A lysine projects from the middle of a helical face of the FlgN family protein from Desulfonatronospira, with hydrophobic side chains beside it and charged ones beyond. That face is the target of a 126-residue nanobody. Nothing here is measured: every structure and outcome is a prediction.

Target sequence: MKDGPACLDIALELGREELTHLQEANLDEAERLSLKRKDVMDRAFAAPPVQEKDEFLEKLDRLQNLQNRITASARELHATLSQELKKIRTENKRFTGYRKASTVTPMFNAKLHKKG

Starting nanobody: EVQLVESGGGLVQAGDSLRLSCTASGRTLIAIDIAWFRQAPGKEREFVSVIKLLEDSTDYADSVRGRFSISADSAKNTVYLQMNSLKPEDTAVYYCAVEALRSDAGVYDPDAYDHWGQGTQVTVSS

Structure prediction before any mutation:
């Protein structure tokens, strides 16, 4: 049975793998690792109290730093995906408006879309 | 990308032993459930053994309990199935599998697993 500090070591390893997968856009695996890291953290705090609190607290600090890196990587990926979706929606709106304008005033709207 | 590669299968005689290996890439085998399943021709894939690395526990199908032993070597990212006292009934393709994130299935159900190896043939002659 793993003790509290051993569980924190496992959580650190899971977080490092999670960060790697986020950087590679492997979202399903990153999510799996994130959920396992949370479960392992819960087990670490449910374990009997440790006598050497300095070791436990040092590992918690490392986990917080790792969490910050994971959060930053996830936000960066989300921003990238959101920008690509906005570009796709903008392109579709321009095409839809172009077809409507082509039905009503096709020649003028063709020149406007070329400047876009 | 997660890949699982089984090895160690072959043709053996009843009573012999084999050790199967399953090496993972693209996924570190840590705090994860890994299982062996087997499939004989014309039959459904059936559970053989599971190792739950976070709990440090193992379980086995009744048909192999006492004969087979599952273990892991985290440094090699590898899971082993030691198969002793093999019987012709053990003839099958053996697959390793790693747990799925969002399955409601229990560990004995193939639906609990989302990545599978290509399999290694074990043939036990009488």
């Amino acid at each position: 049975m793993k003790d509290g500090p051993a569980c924190l070591d496992i959580a650190l390893e899971l977080g490092r793998e999670e960060l790697t997968h986020l950087q590679e856009a492997n979202l399903d695996e990153a999510e799996r690792l994130s959920l396992k890291r949370k479960d392992v953290m819960d087990r670490a705090f449910a374990a009997p109290p440790v006598q050497e609190k300095d070791e436990f607290l040092e590992k918690l600090d490392r986990l917080q730093n790792l969490q910050n890196r994971i959060t930053a990587s996830a936000r960066e990926l989300h921003a990238t995906l959101s920008q690509e979706l906005k570009k796709i929606r903008t392109e579709n709106k321009r095409f839809t408006g172009y077809r409507k304008a082509s039905t009503v005033t096709p020649m003028f709207n063709a020149k406007l879309h070329k400047k876009g | 990308e997660v890949q699982l590669v089984e090895s160690g299968g072959g043709l053996v005689q009843a009573g012999d032993s084999l050790r199967l290996s399953c090496t993972a890439s693209g996924r570190t085998l840590i705090a994860i459930d890994i299982a062996w399943f087997r499939q004989a021709p014309g039959k459904e894939r059936e559970f053989v053994s599971v190792i739950k690395l976070l709990e440090d526990s193992t379980d086995y199908a009744d048909s192999v309990r006492g004969r087979f032993s599952i273990s892991a070597d985290s440094a090699k990212n590898t899971v082993y199935l030691q198969m002793n006292s093999l019987k012709p009934e053990d003839t099958a393709v053996y697959y390793c599998a790693v747990e799925a994130l969002r399955s409601d299935a229990g560990v004995y159900d193939p639906d609990a697993y989302d990545h599978w190896g290509q399999g290694t043939q074990v043939t036990v002659s009488s």

Numbering runs sequentially along each chain, without an antibody scheme. The target's lysine is K36, and it forms a salt bridge with binder E99 in CDR3. CDR1 lies against target E13 and L14, while CDR2 reaches target V40, R43 and K2.

## Round 1: I32Y/H115R

The model predicts improved binding for I32Y/H115R. Binder I32 only grazes target R32, whereas Y32 rests against target K36. In CDR3, H115 has no steady partner, but R115 pairs with target E29, displacing binder R27, and lies along target R32 despite their like charges. Either the ring or the new salt bridge could explain the gain, and both changes are kept.

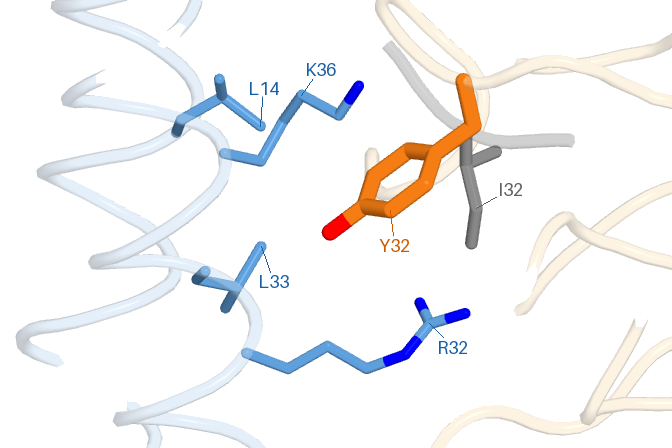
I32Y beside target L14, R32 and K36, with the old side chain gray, the new one orange and target residues blue. In every panel, a dashed line is a polar contact in that particular model; the discussion ignores those that don't recur across predictions.

## Round 2: E99Y/A100K

Against the best design so far, E99Y/A100K is predicted to be weaker. It removes the acid paired with target K36 and puts a lysine where A100 brushes target R32, probably a poor match for two basic residues. The variant cannot be placed reliably, so its contacts are unknown. Like any losing variant, it is dropped.

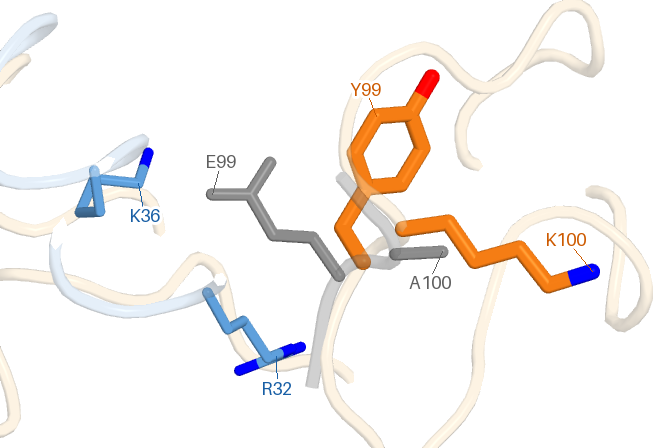
E99Y/A100K laid onto the earlier pose, near target R32 and K36.

## Round 3: Y32L/E55D

The Y32L/E55D change lowers predicted affinity. Leucine gives up the ring against target K36, and aspartate shortens an acid that touches target M1 and pairs with R43. Lost reach may matter, but no dependable structure confirms it.

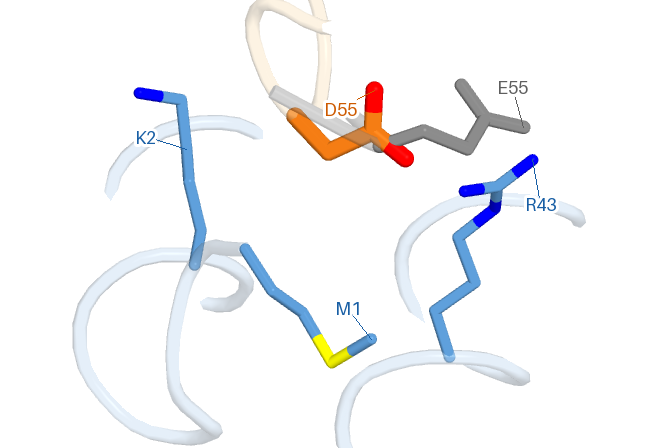
E55D near target M1, K2 and R43.

## Round 4: I30W/R102M

The I30W/R102M variant is modelled as a far weaker binder, with an uncertain position. Binder I30 fits against target I10, E13 and L14, where tryptophan may be too bulky. Methionine also strips the charge from binder position 102, beside target L35.

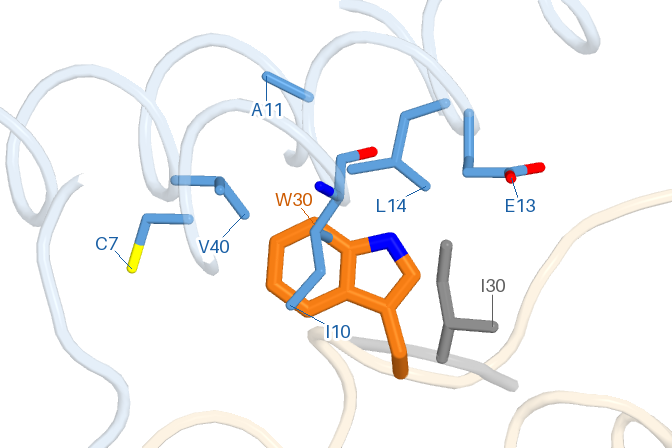
I30W laid onto the earlier pose, among target I10, E13 and L14.

## Round 5: A31W/D56M

The computed verdict on A31W/D56M is sharply reduced binding. Binder A31 sits against target K36, perhaps with little room to grow. D56 pairs with target K2 and hydrogen-bonds to the M1 backbone, roles that suit methionine poorly. No trustworthy complex emerges.

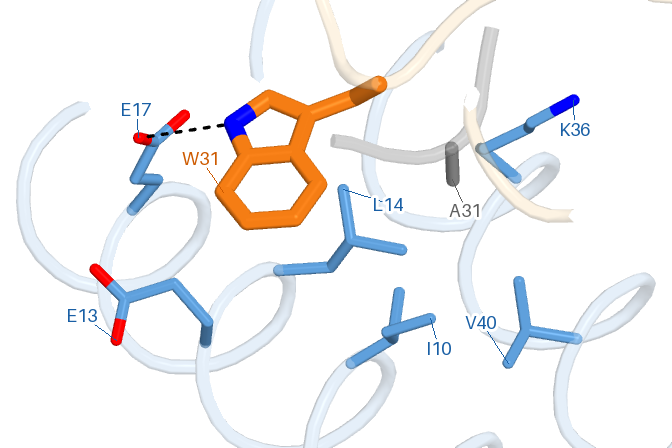
A31W near target L14, E17 and K36.

## Round 6: L54F/D114Y

L54F/D114Y pushes predicted binding steeply downward. Binder L54 nestles against target V40 and R43, and D114 forms a salt bridge with target R32. The rings may crowd one site and leave a charge unpaired at the other, though their placement is unresolved.

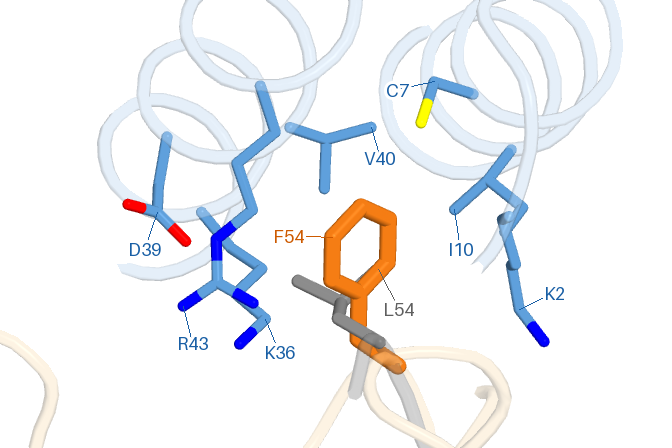
L54F near target I10, V40 and R43.

## Round 7: R27K/L54G

For R27K/L54G, the model reports badly impaired binding and no settled arrangement. Lysine retains the charge that R27 offers target E13, but with less reach. Glycine erases the side chain touching target V40 and R43, plausibly the greater loss.

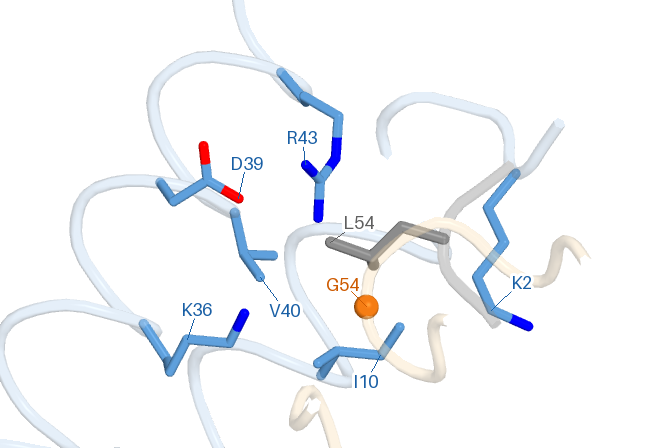
L54G near target K2, V40 and R43.

## Round 8: Y32E/L54E

Compared with the best design so far, Y32E/L54E is computed to be much weaker. Acids might seem to suit target K36 and R43, but Y32 and L54 probably exploit the hydrocarbon stems of those residues. Without a reliable complex, that remains an inference.

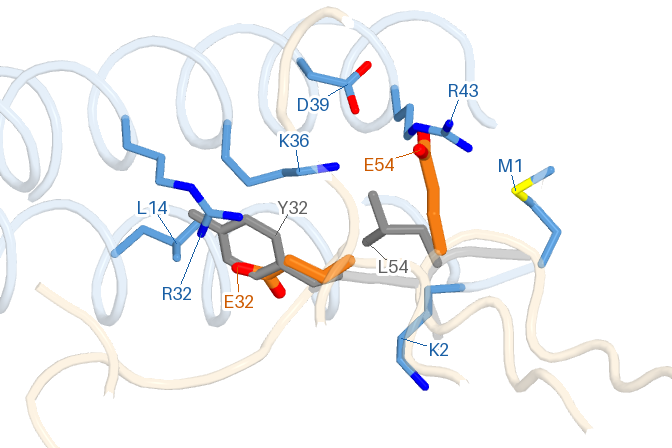
Y32E/L54E laid onto the earlier pose, near target K36 and R43.

## Round 9: E99Q/R115S

The E99Q/R115S change greatly decreases expected affinity and leaves the binder's position in doubt. It neutralizes the partners of target K36 and E29 together. Glutamine keeps roughly the shape of glutamate, but cannot form a salt bridge.

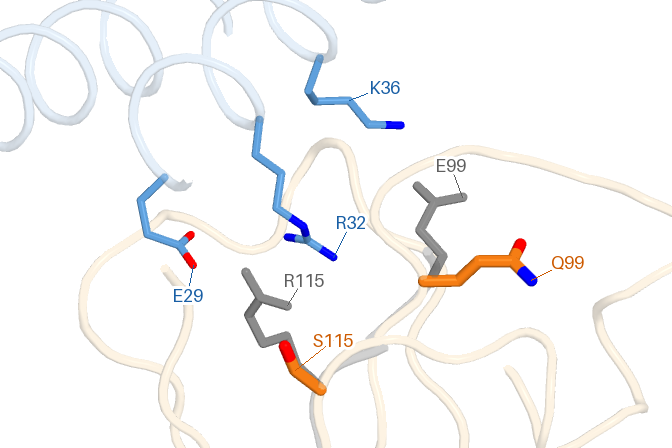
E99Q/R115S laid onto the earlier pose, near target E29, R32 and K36.

## Round 10: L53G/D56E

The L53G/D56E variant is predicted to be a far stronger binder. The longer E56 keeps the salt bridge to target K2, lies against M1 and K2, and hydrogen-bonds to both backbones, where D56 reaches only that of M1. Binder position 53 merely skims target K2 either way, though glycine may let the loop adjust.

Elsewhere, binder T28 settles against target E13 and L14, and binder R27 gains a backbone hydrogen bond to target E17. Some contacts lapse, including binder E55's salt bridge to target R43. Both changes carry forward, with the credit undivided.

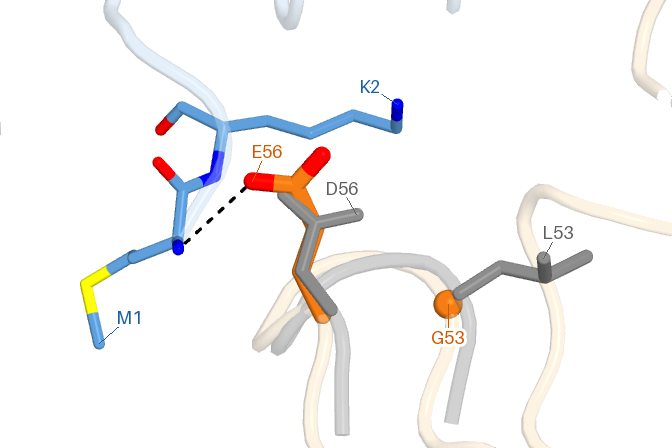
L53G/D56E beside target M1 and K2.

## Round 11: G53L/R115H

The modelled verdict on G53L/R115H is greatly reduced binding. Histidine loses the salt bridge to target E29 and scarcely reaches R32, while L53 remains marginal. CDR1 also loosens, with binder R27 releasing target E13 and E17. Either reversal could be responsible.

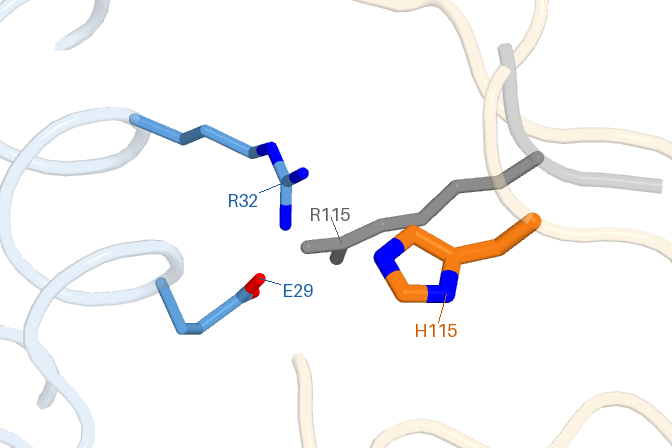
R115H near target E29 and R32.

## Round 12: E56D/R115H

E56D/R115H drives predicted binding far down. D56 still pairs with target K2 but loses the hydrogen bonds to the target's backbone. H115 finds no steady partner, and binder R27 returns to target E29. The shared loss of R115 in this round and the previous one suggests that it matters, without isolating it.

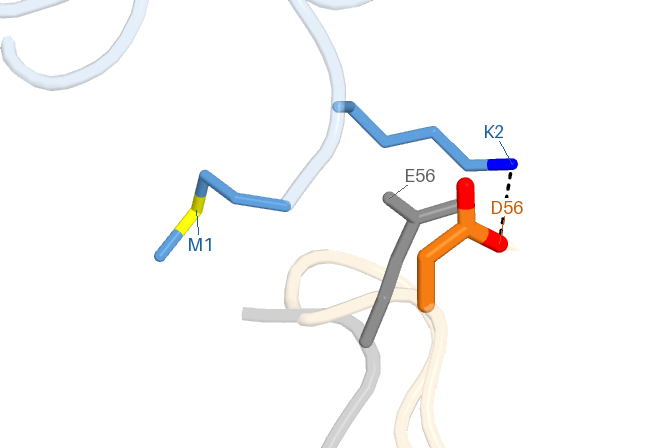
E56D beside target M1 and K2.

## Round 13: T28N/E55W

The model gives T28N/E55W severely impaired binding, with no credible placement. Binder T28 touches target E13 and L14 and hydrogen-bonds to E17, a mixed role suited to threonine's methyl and hydroxyl groups. Tryptophan might also disturb the backbone pairing of binder E55 with target M1.

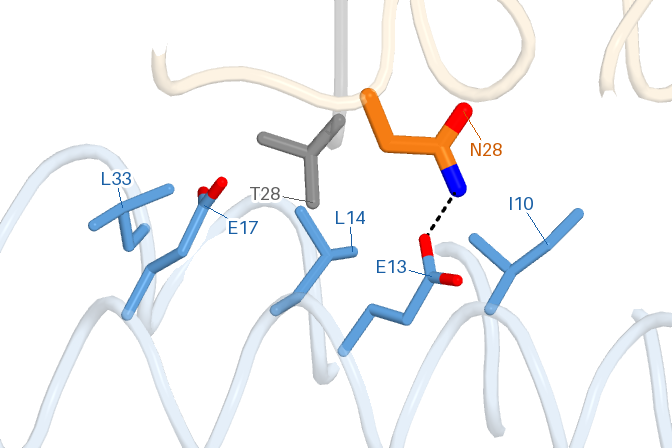
T28N near target E13, L14 and E17.

## Round 14: E55D/R102F

Next to the best design so far, E55D/R102F is predicted to be much weaker, and its geometry is unclear. Phenylalanine could cover target L35 as R102 does, but cannot replace the salt bridge to target E31. Binder E55 acts through its backbone here, so the contacts reveal no clear cost of shortening it.

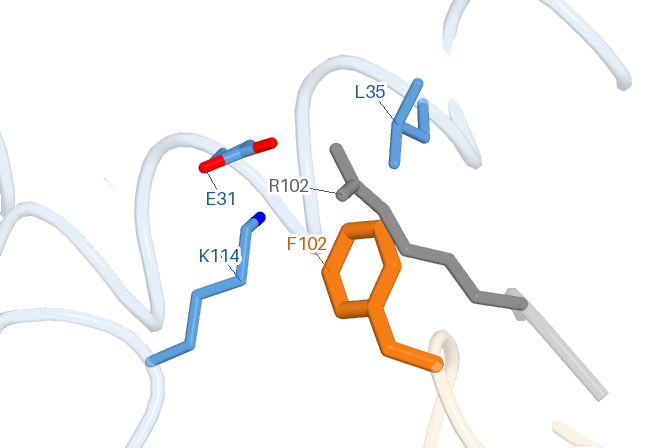
R102F near target E31 and L35.

## Round 15: Y32I/L54I

The Y32I/L54I change cuts computed affinity sharply. It takes the ring away from target K36 and shifts the branch point of the side chain against target V40 and R43. The model offers no firm structure, and this round alone cannot assign blame.

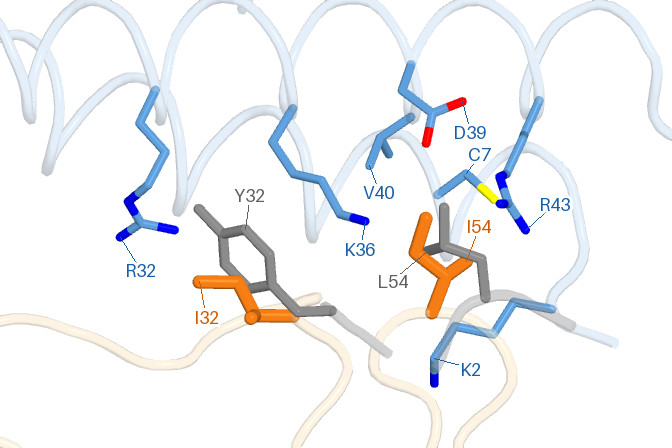
Y32I/L54I near target K36, V40 and R43.

## Round 16: E99Q/R115A

The E99Q/R115A variant is expected to be a far weaker binder, and cannot be positioned with confidence. As in round 9, the charges facing target K36 and E29 vanish, suggesting that at least one of these salt bridges is important.

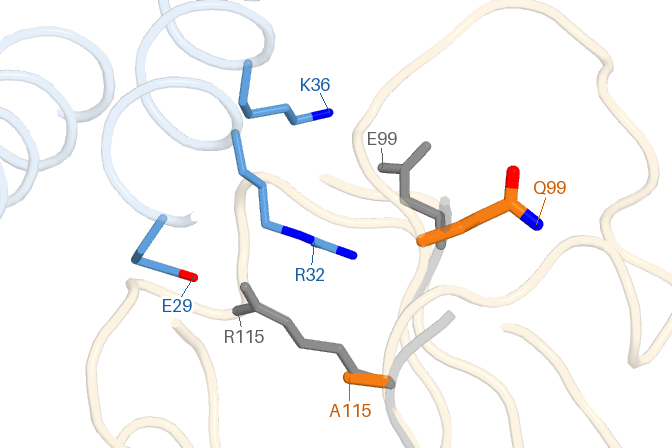
E99Q/R115A laid onto the earlier pose, near target E29, R32 and K36.

## Round 17: K52R/L54I

The predicted verdict on K52R/L54I is improved binding. I54 keeps the backbone pairing with target K2 and the contacts with V40 and R43, and adds target I10. Binder E55 regains its salt bridge to target R43. Neither K52 nor R52 holds the target steadily, so contacts explain no contribution there. Both changes are kept, and the presence of I54 here points to Y32I as the likelier problem in round 15.

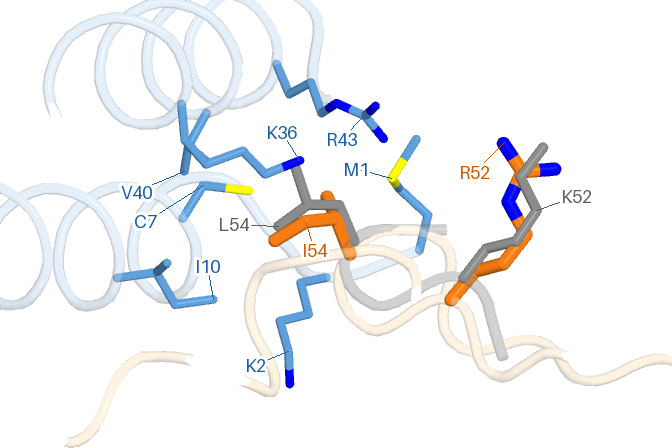
K52R/L54I near target K2, I10, V40 and R43.

## The resulting design

The best design overall comes from round 17. It carries I32Y/K52R/L53G/L54I/D56E/H115R, has a confidently modelled interface and is predicted to bind far better than the start.

Final sequence: EVQLVESGGGLVQAGDSLRLSCTASGRTLIAYDIAWFRQAPGKEREFVSVIRGIEESTDYADSVRGRFSISADSAKNTVYLQMNSLKPEDTAVYYCAVEALRSDAGVYDPDAYDRWGQGTQVTVSS

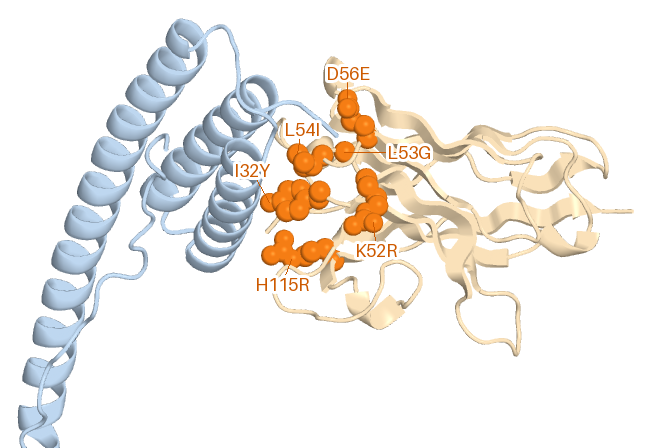
The whole final complex, with the target pale blue, the binder pale orange and side chains that differ from the start as orange spheres.

## What the target wants

The predictions favor surrounding target K36 with an aromatic ring at binder position 32 and an acid at 99. Nearby, they favor matched charges in CDR3: arginines at 115 and 102 for target E29 and E31, and aspartate at 114 for target R32.

In CDR2, they favor a branched aliphatic residue at 54 against target I10, V40 and R43. Glutamates at 55 and 56, alongside glycine at 53, engage the target's N-terminus. In CDR1, threonine at 28 suits the mixed surface of target E13, L14 and E17.

They argue against bulky rings at binder positions 30, 31, 54 and 55, glycine or an acid at 54, and neutralizing the CDR3 salt bridges. Because every round pairs two changes, these combinations are better supported than the role of any single residue.